# Side-chain requirements at a helical surface of an Rhs family protein

The surface covered by the binder was a helical face of an Enterobacterales Rhs family protein, where exposed hydrophobic side chains lay among arginines, together with part of the target's N-terminal region. The starting design was a 64-residue minibinder with four helices. All structures and outcomes described here were computed, and none was measured.

Target sequence: MPDPLGIQGGENLYAYVKNPLSWIDPIGLKGGLNPYGYAHNPSKWVDPYGLAGGVGNKGDANLKQTGGRQVLDPDSLAGWEKAPKFYDKIRADPTDIPTIATNTGWKESHIARIKDHVFFKEHQLRDGIGRFDADPEIVNSWERLKRGDHVKSDFDLLRHEYFESRFEGIFRTDYDTAHKAAVRSGRDWNP

Starting binder sequence: QSEYYKLLLELFKKYGFSSKDFKKFLKKFGIKSEKDAEKFAIGIVGFLLDDDEDDLKKFLKKLR

Predicted starting complex, target first:
């Protein structure tokens, strides 16, 4: 099915990019965007078409915000020292993408893009080109998503990383620029 | 000159717009400041789906 908006995940009544006017003015004319909404109330950015993982909004109404099960202690040196090996295990895992997609209702292609961004891709960092340093909070979140006992902040991670990846890809920026844009869009992550 | 102005200009050049066309676009959509450019760049990313470059190309071509 040729679907330029990626509506291969089923029935999306907003599906077609046949109304270019809704795309031409994402800032000022009418596209459901309020430029000051990003600055005054960052959490008010809403994906009006549900296109960048809107299933997360459907399934997380009853979830705790934070405080899920941890496999690493992010407040200890040991947790930080162990995180690189967990990243290696995640990189080698052929099952996490479809499992997380099933558990969250996100498209596999979106989870795959997030996995590539977080664990594989080399970024323009302040100190040079490289993969992100391993972070035990990300390990804990990825493992919760895979087990299906995730919390609301784990969806925040998915939204943050997906937007950041798209921004980097479209505009070919360094990491700091894409990260700041993700935060400015209201897609912050606070585990 | 600004970071987001430059990002938008380079994106438009990638898809075949001249600097003159880009300047007309800025005027048409009232993009007068780095803050306007930032919001527009963020808005573009927020509406795109599934890495579909064809939709981005179609969107930008309709601005001509």

Binder helices 1 and 3 initially lay across the target's F163, F167, I170 and F171, while helices 2, 3 and 4 also reached N-terminal target residues such as W23 and I24. Each variant was made from the best design so far, termed the template, and compared with it. Substitutions always refer to the binder.

## Helix 3 and its neighbours

The first variant combined E38I and F40L. In the template, E38 formed a salt bridge with the target's R184, and F40 rested on the target's P26. Carrying both substitutions, the design was predicted to be a weaker binder. It could not be placed reliably on the target. Isoleucine cannot form the salt bridge, a plausible cost, although the two changes were not separated.

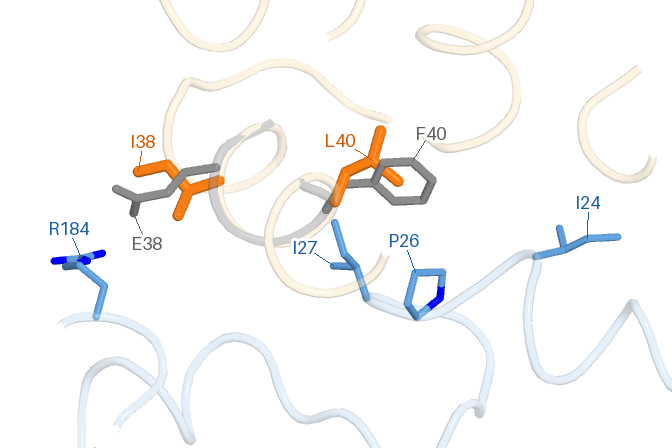
E38I and F40L near target I24, P26 and R184, with old side chains in gray, new ones in orange and target residues in blue. Dashes in these pictures mark polar contacts in a single prediction; the discussion ignores those that don't recur across predictions.

K39I replaced a lysine that hydrogen-bonded to the backbone of the target's P35. The variant showed far poorer predicted binding, with no dependable binding mode. The isoleucine side chain cannot donate that bond, and its β-branching suits helices less well; either may have mattered.

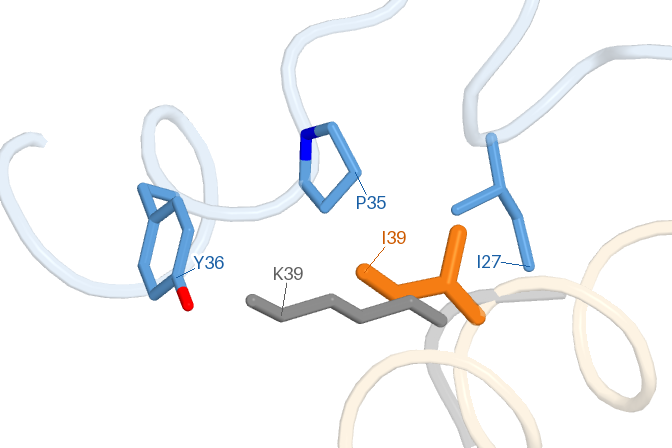
K39I beside target I27, P35 and Y36.

E3D, E38H, A41L and K58E were introduced together. E3 had hydrogen-bonded to the target's T177, E38 had paired with its R184 and A41 had lain against its F171, while K58 had no stable contact. The result was that predicted binding deteriorated sharply. No trustworthy complex emerged; crowding by leucine and loss of the salt bridge were both possible causes.

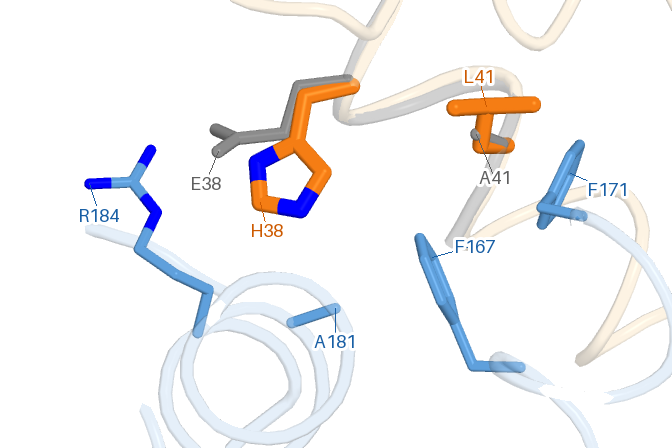
E38H and A41L with target F167, F171, A181 and R184.

L48W enlarged a residue that touched the target's I170 and hydrogen-bonded through its backbone to the target's R166. With tryptophan, the design was probably no different a binder in the prediction, and the template was retained. The binder shifted, W48 met the target's W23 instead, and binder K39 settled against the target's L33. The gains may have offset the losses.

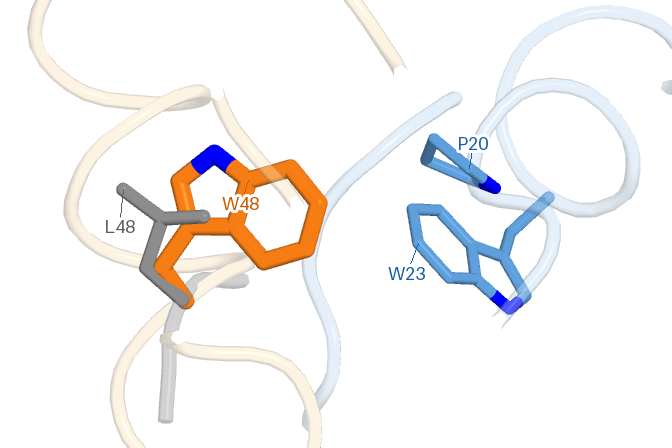
L48W near target P20 and W23.

## Contacts with the phenylalanine patch and its margins

Y4F and V45W altered two residues touching the target's F167, with V45 also contacting its F163, R166 and F171. This variant showed much poorer predicted binding, and its placement was uncertain. Y4F removed only a hydroxyl, so the likelier difficulty was fitting an indole into the enclosed valine site.

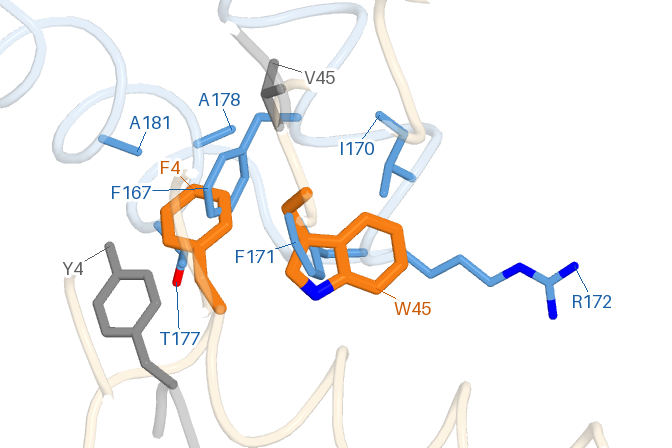
V45W and Y4F with target F167, I170, F171 and T177.

The next variant carried E38N, K39M, F40M and F47S. The first three original residues engaged the target's R184, P35 and P26, respectively, and F47 sat among its W23, L33 and W45. Here, predicted binding fell steeply. No convincing arrangement was found, and with two polar interactions and two aromatic rings removed at once, no single cause could be assigned.

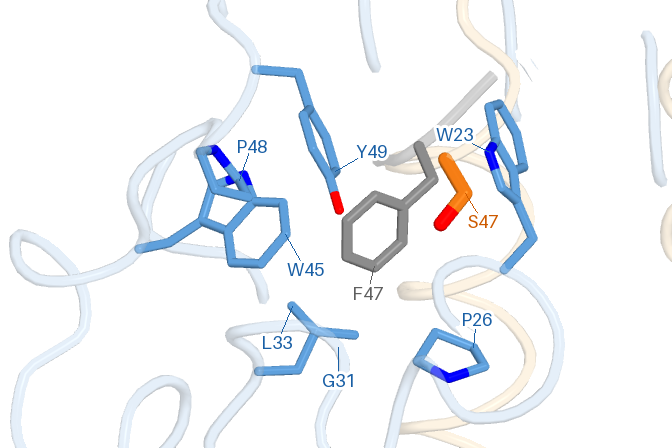
F47S among target W23, L33 and W45.

Y4W, K39V, V45F and D55M followed. Y4 and V45 had contacted the target's phenylalanines, K39 had bonded to its P35, and D55 had no lasting partner. Carrying these changes, the design was expected to be a far weaker binder. It lacked a well-defined position, again consistent with crowding at 45, though the other substitutions could have contributed.

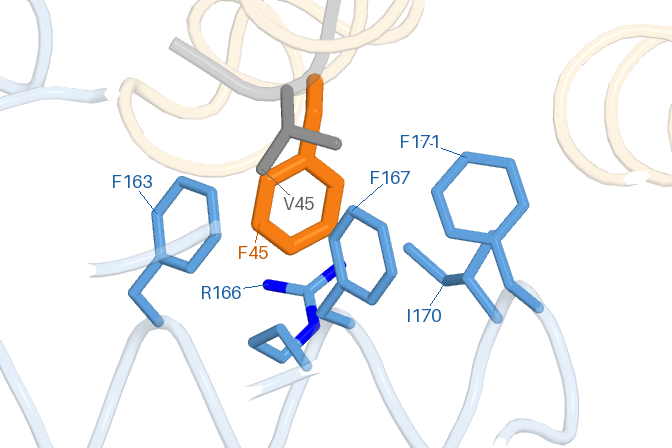
V45F facing target F163, R166, F167, I170 and F171.

Y4P was paired with D50T. Y4 lay on the target's F167, while D50, in a binder loop, formed a salt bridge with the target's K107 and a hydrogen bond with its H110. The variant showed far poorer computed binding and could not be positioned with confidence. Proline may have disturbed helix 1, and threonine lacks the charge to pair with lysine.

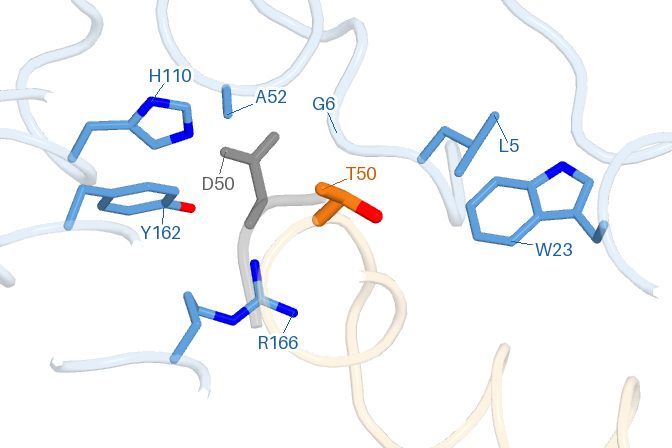
D50T near target H110, Y162 and R166.

G46E added a side chain to helix 3, where glycine had only grazed the target's W45, D47, F163 and R187. In this case predicted binding improved greatly, and the variant became the template. The binder moved, and E46 lay against the target's F163 and R187, forming a salt bridge with the latter. Glutamate probably suited the site because its methylenes covered the ring while its carboxylate reached the arginine. Replacing glycine may also have steadied the helix.

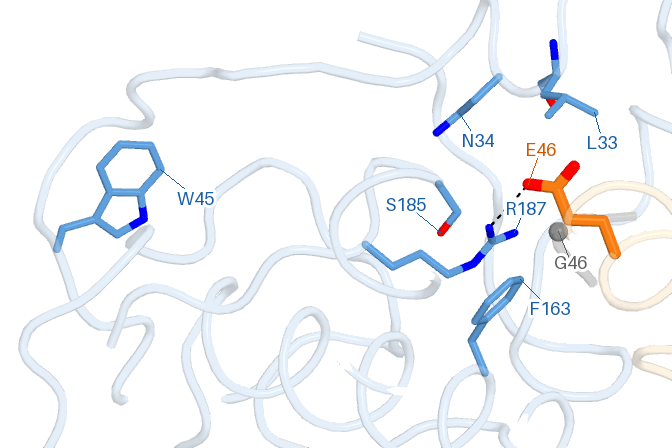
G46E with target W45, F163, S185 and R187.

L11F, I31Y, K39W and V45L were tested on this template. L11 touched the target's I170 and F171, I31 its L29, and K39 only the edge of its L33; V45 occupied the centre of the patch. With all four, the design was predicted to be a much weaker binder, without a reliable docking position. Every variant enlarging V45 had fared poorly, suggesting a tight site, although none changed it alone.

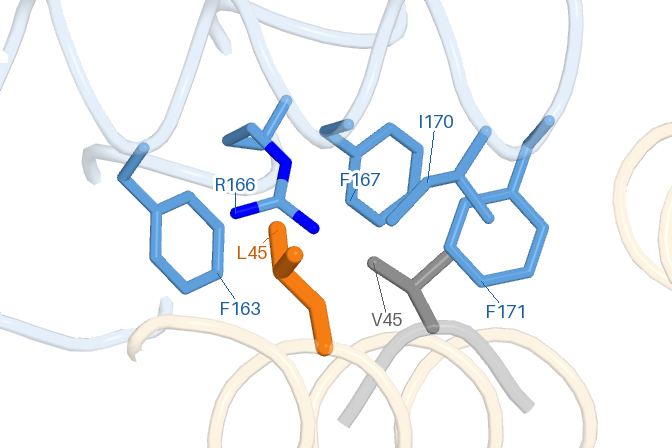
V45L against target F163, R166, F167, I170 and F171.

A41I and I42Q changed adjacent residues, the first lying on the target's F171 and the second on its F163, R184 and S185. The variant showed far poorer predicted binding, and no credible complex was obtained. Isoleucine may have overfilled the alanine's space, as leucine might have earlier, while glutamine put a polar amide at a nonpolar contact.

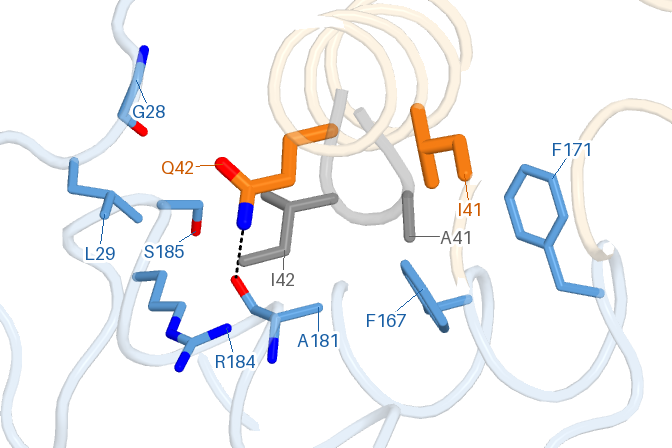
A41I and I42Q with target F167, F171, R184 and S185.

## The side facing the target's N-terminal region

E3I, F40Y, G43A and I44F were combined next. E3 had hydrogen-bonded to the target's T177, F40 had rested on its I27, and G43 and I44 had skimmed its I27 and F171, respectively. The outcome was that predicted binding deteriorated. In the shifted complex, Y40 lay on the target's I24, which A43 and F44 merely brushed, and I3 only grazed the target's T177. Binder Y4 also left the target's F167, so a loosened helix 1 may explain the decline.

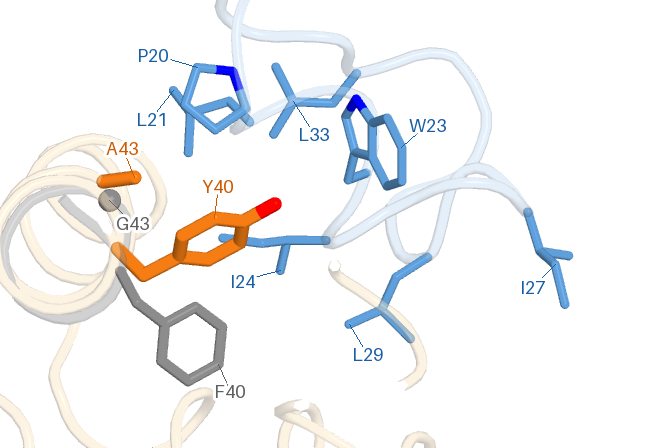
F40Y and G43A near target W23, I24 and I27.

K39E and F59Y replaced a lysine in marginal contact with the target's L33 and a phenylalanine that by now had no persistent partner. Carrying them, the design was predicted to bind about as well as the template, which was kept. After a shift, E39 had no stable contact, Y59 brushed the target's I24 and D25, and binder F29 left that I24. Lysine at 39 thus appeared dispensable in this template, where it had already lost its hydrogen bond.

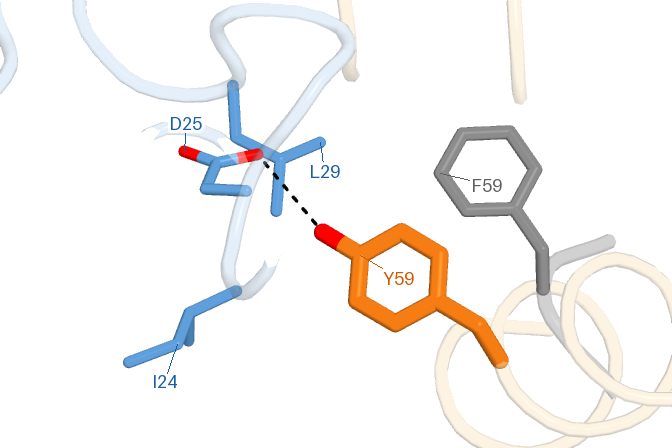
F59Y beside target I24, D25 and L29.

Another variant comprised F29Y, G43A, F47Q and L63F. F29 had contacted the target's I24, F47 its Y16 and G43, faintly, its I27; L63 had no regular partner. It showed essentially unchanged predicted binding and was not adopted. The binder repositioned, with A43 against the target's W23, Y29 glancing off its L29 and K30, and neither Q47 nor F63 steadily engaged. These peripheral contacts seemed interchangeable.

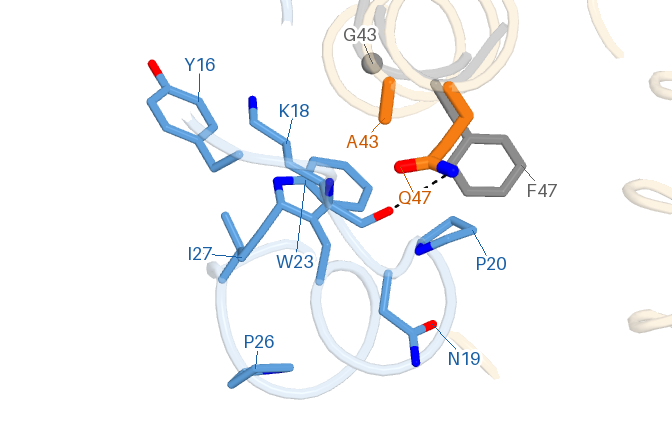
F47Q and G43A near target Y16, W23 and I27.

F29K and F40Y altered the rings lying on the target's I24 and I27, respectively. For this pair, predicted binding worsened severely, and the binder's position was unresolved. A charge at 29 may have disrupted hydrophobic packing, possibly within the binder itself, but tyrosine at 40 had also appeared in an earlier decline.

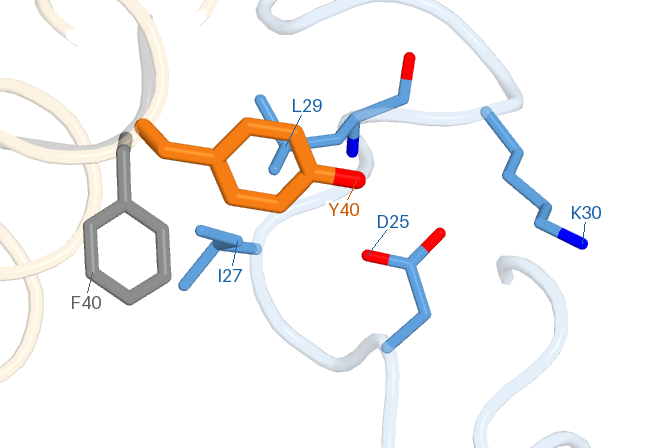
F40Y with target D25, I27, L29 and K30.

## Around target R166 and I170

L48F and D51K changed two residues that formed backbone hydrogen bonds with the target's R166. Carrying both, the design was predicted to be a stronger binder, and it became the template. Both bonds survived a shift that brought binder L56 onto the target's I170. That contact may have helped, but the new side chains' own contacts did not explain the gain.

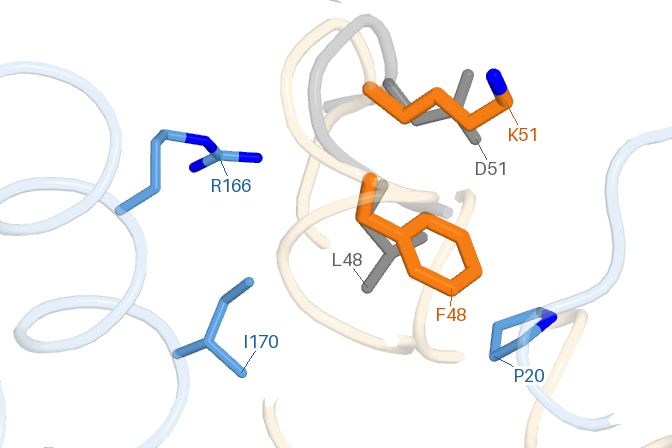
L48F and D51K near target P20, R166 and I170.

K6N, K14R, G30N and I44F were then introduced. K14 sat near the like-charged target R172, and the other three had no consistent contact. The variant showed better predicted binding and was carried forward. With the binder repositioned, R14 hydrogen-bonded to the backbone of the target's I170 and lay along its R172, despite their shared charge. F44 covered the same I170, while both asparagines remained unengaged. Arginine's flat, hydrogen-bonding guanidinium and the added ring were plausible contributors, though neither was isolated, and I44F had earlier accompanied a decline.

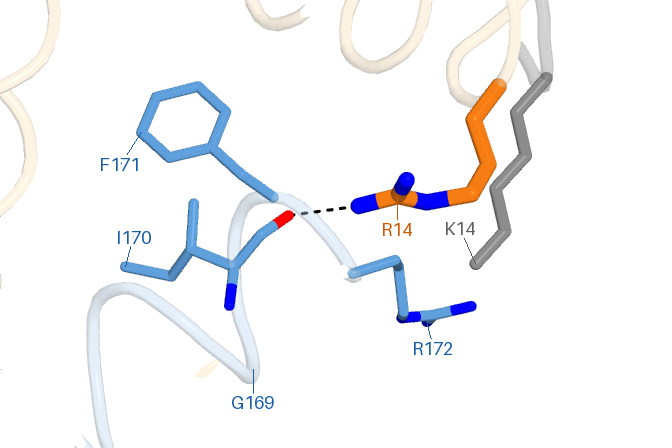
K14R beside target G169, I170, F171 and R172.

F40L and L56I replaced residues resting on the target's I24 and I170, respectively. The result was that predicted binding held roughly steady, and the template stood. After a shift, L40 met the target's L21, I56 remained on its I170, and binder F48 took over from F44 against that isoleucine. One hydrophobic contact apparently compensated for another.

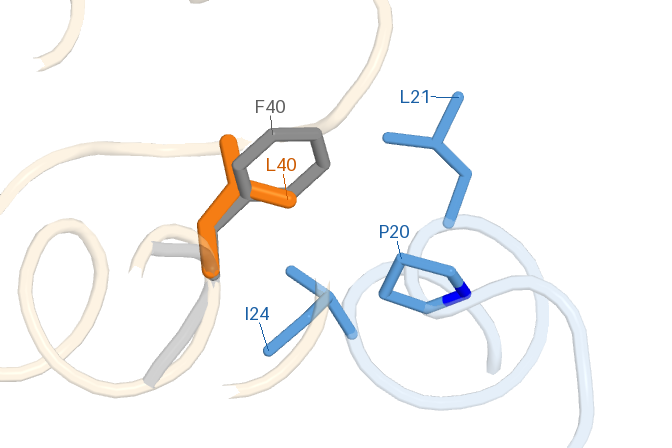
F40L near target P20, L21 and I24.

## What the target asks of a binder

The best design carried K6N, K14R, G30N, I44F, G46E, L48F and D51K. Its interface was modelled with confidence, and its predicted binding was far better than that of the starting design.

Final binder sequence: QSEYYNLLLELFKRYGFSSKDFKKFLKKFNIKSEKDAEKFAIGFVEFFLDKDEDDLKKFLKKLR

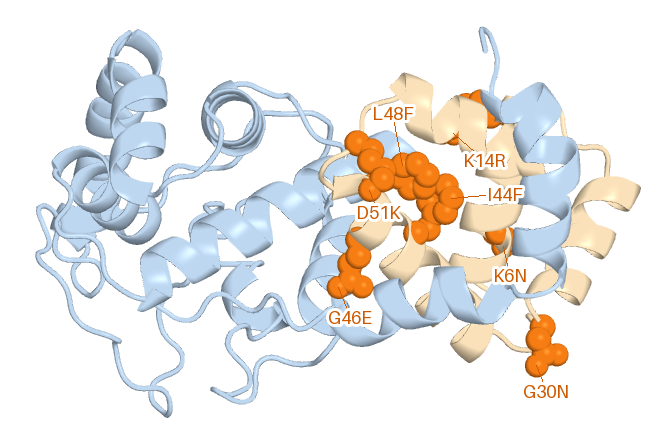
The final complex, with the target in pale blue, the binder in pale orange and side chains differing from the start as orange spheres.

The predictions favored a closely fitted hydrophobic centre over the target's F163, F167, I170 and F171. The binder supplied it through Y4, L7, L8 and L11 on helix 1 and A41, I42, V45 and L49 on helix 3, with F44 and L56 adding cover at the target's I170.

At the rim, they favored acidic side chains facing basic ones. Binder E46, paired with the target's R187, gave the one improvement traceable to a single substitution, while E38 paired with the target's R184 and E3 with its K180. Binder R14 and the backbone of binder residues 48, 49 and 51 supplied further hydrogen bonds around the target's I170 and R166.

The predictions argued against larger side chains at binder positions 41 and 45, a polar one at 42, proline at 4 and loss of the acids at 3 and 38, although all this evidence came from combined substitutions. Contacts with the target's N-terminal region varied between models and were less dependable guides, but variants that put isoleucine at binder position 39, lysine at 29 or tyrosine at 40 were also disfavored.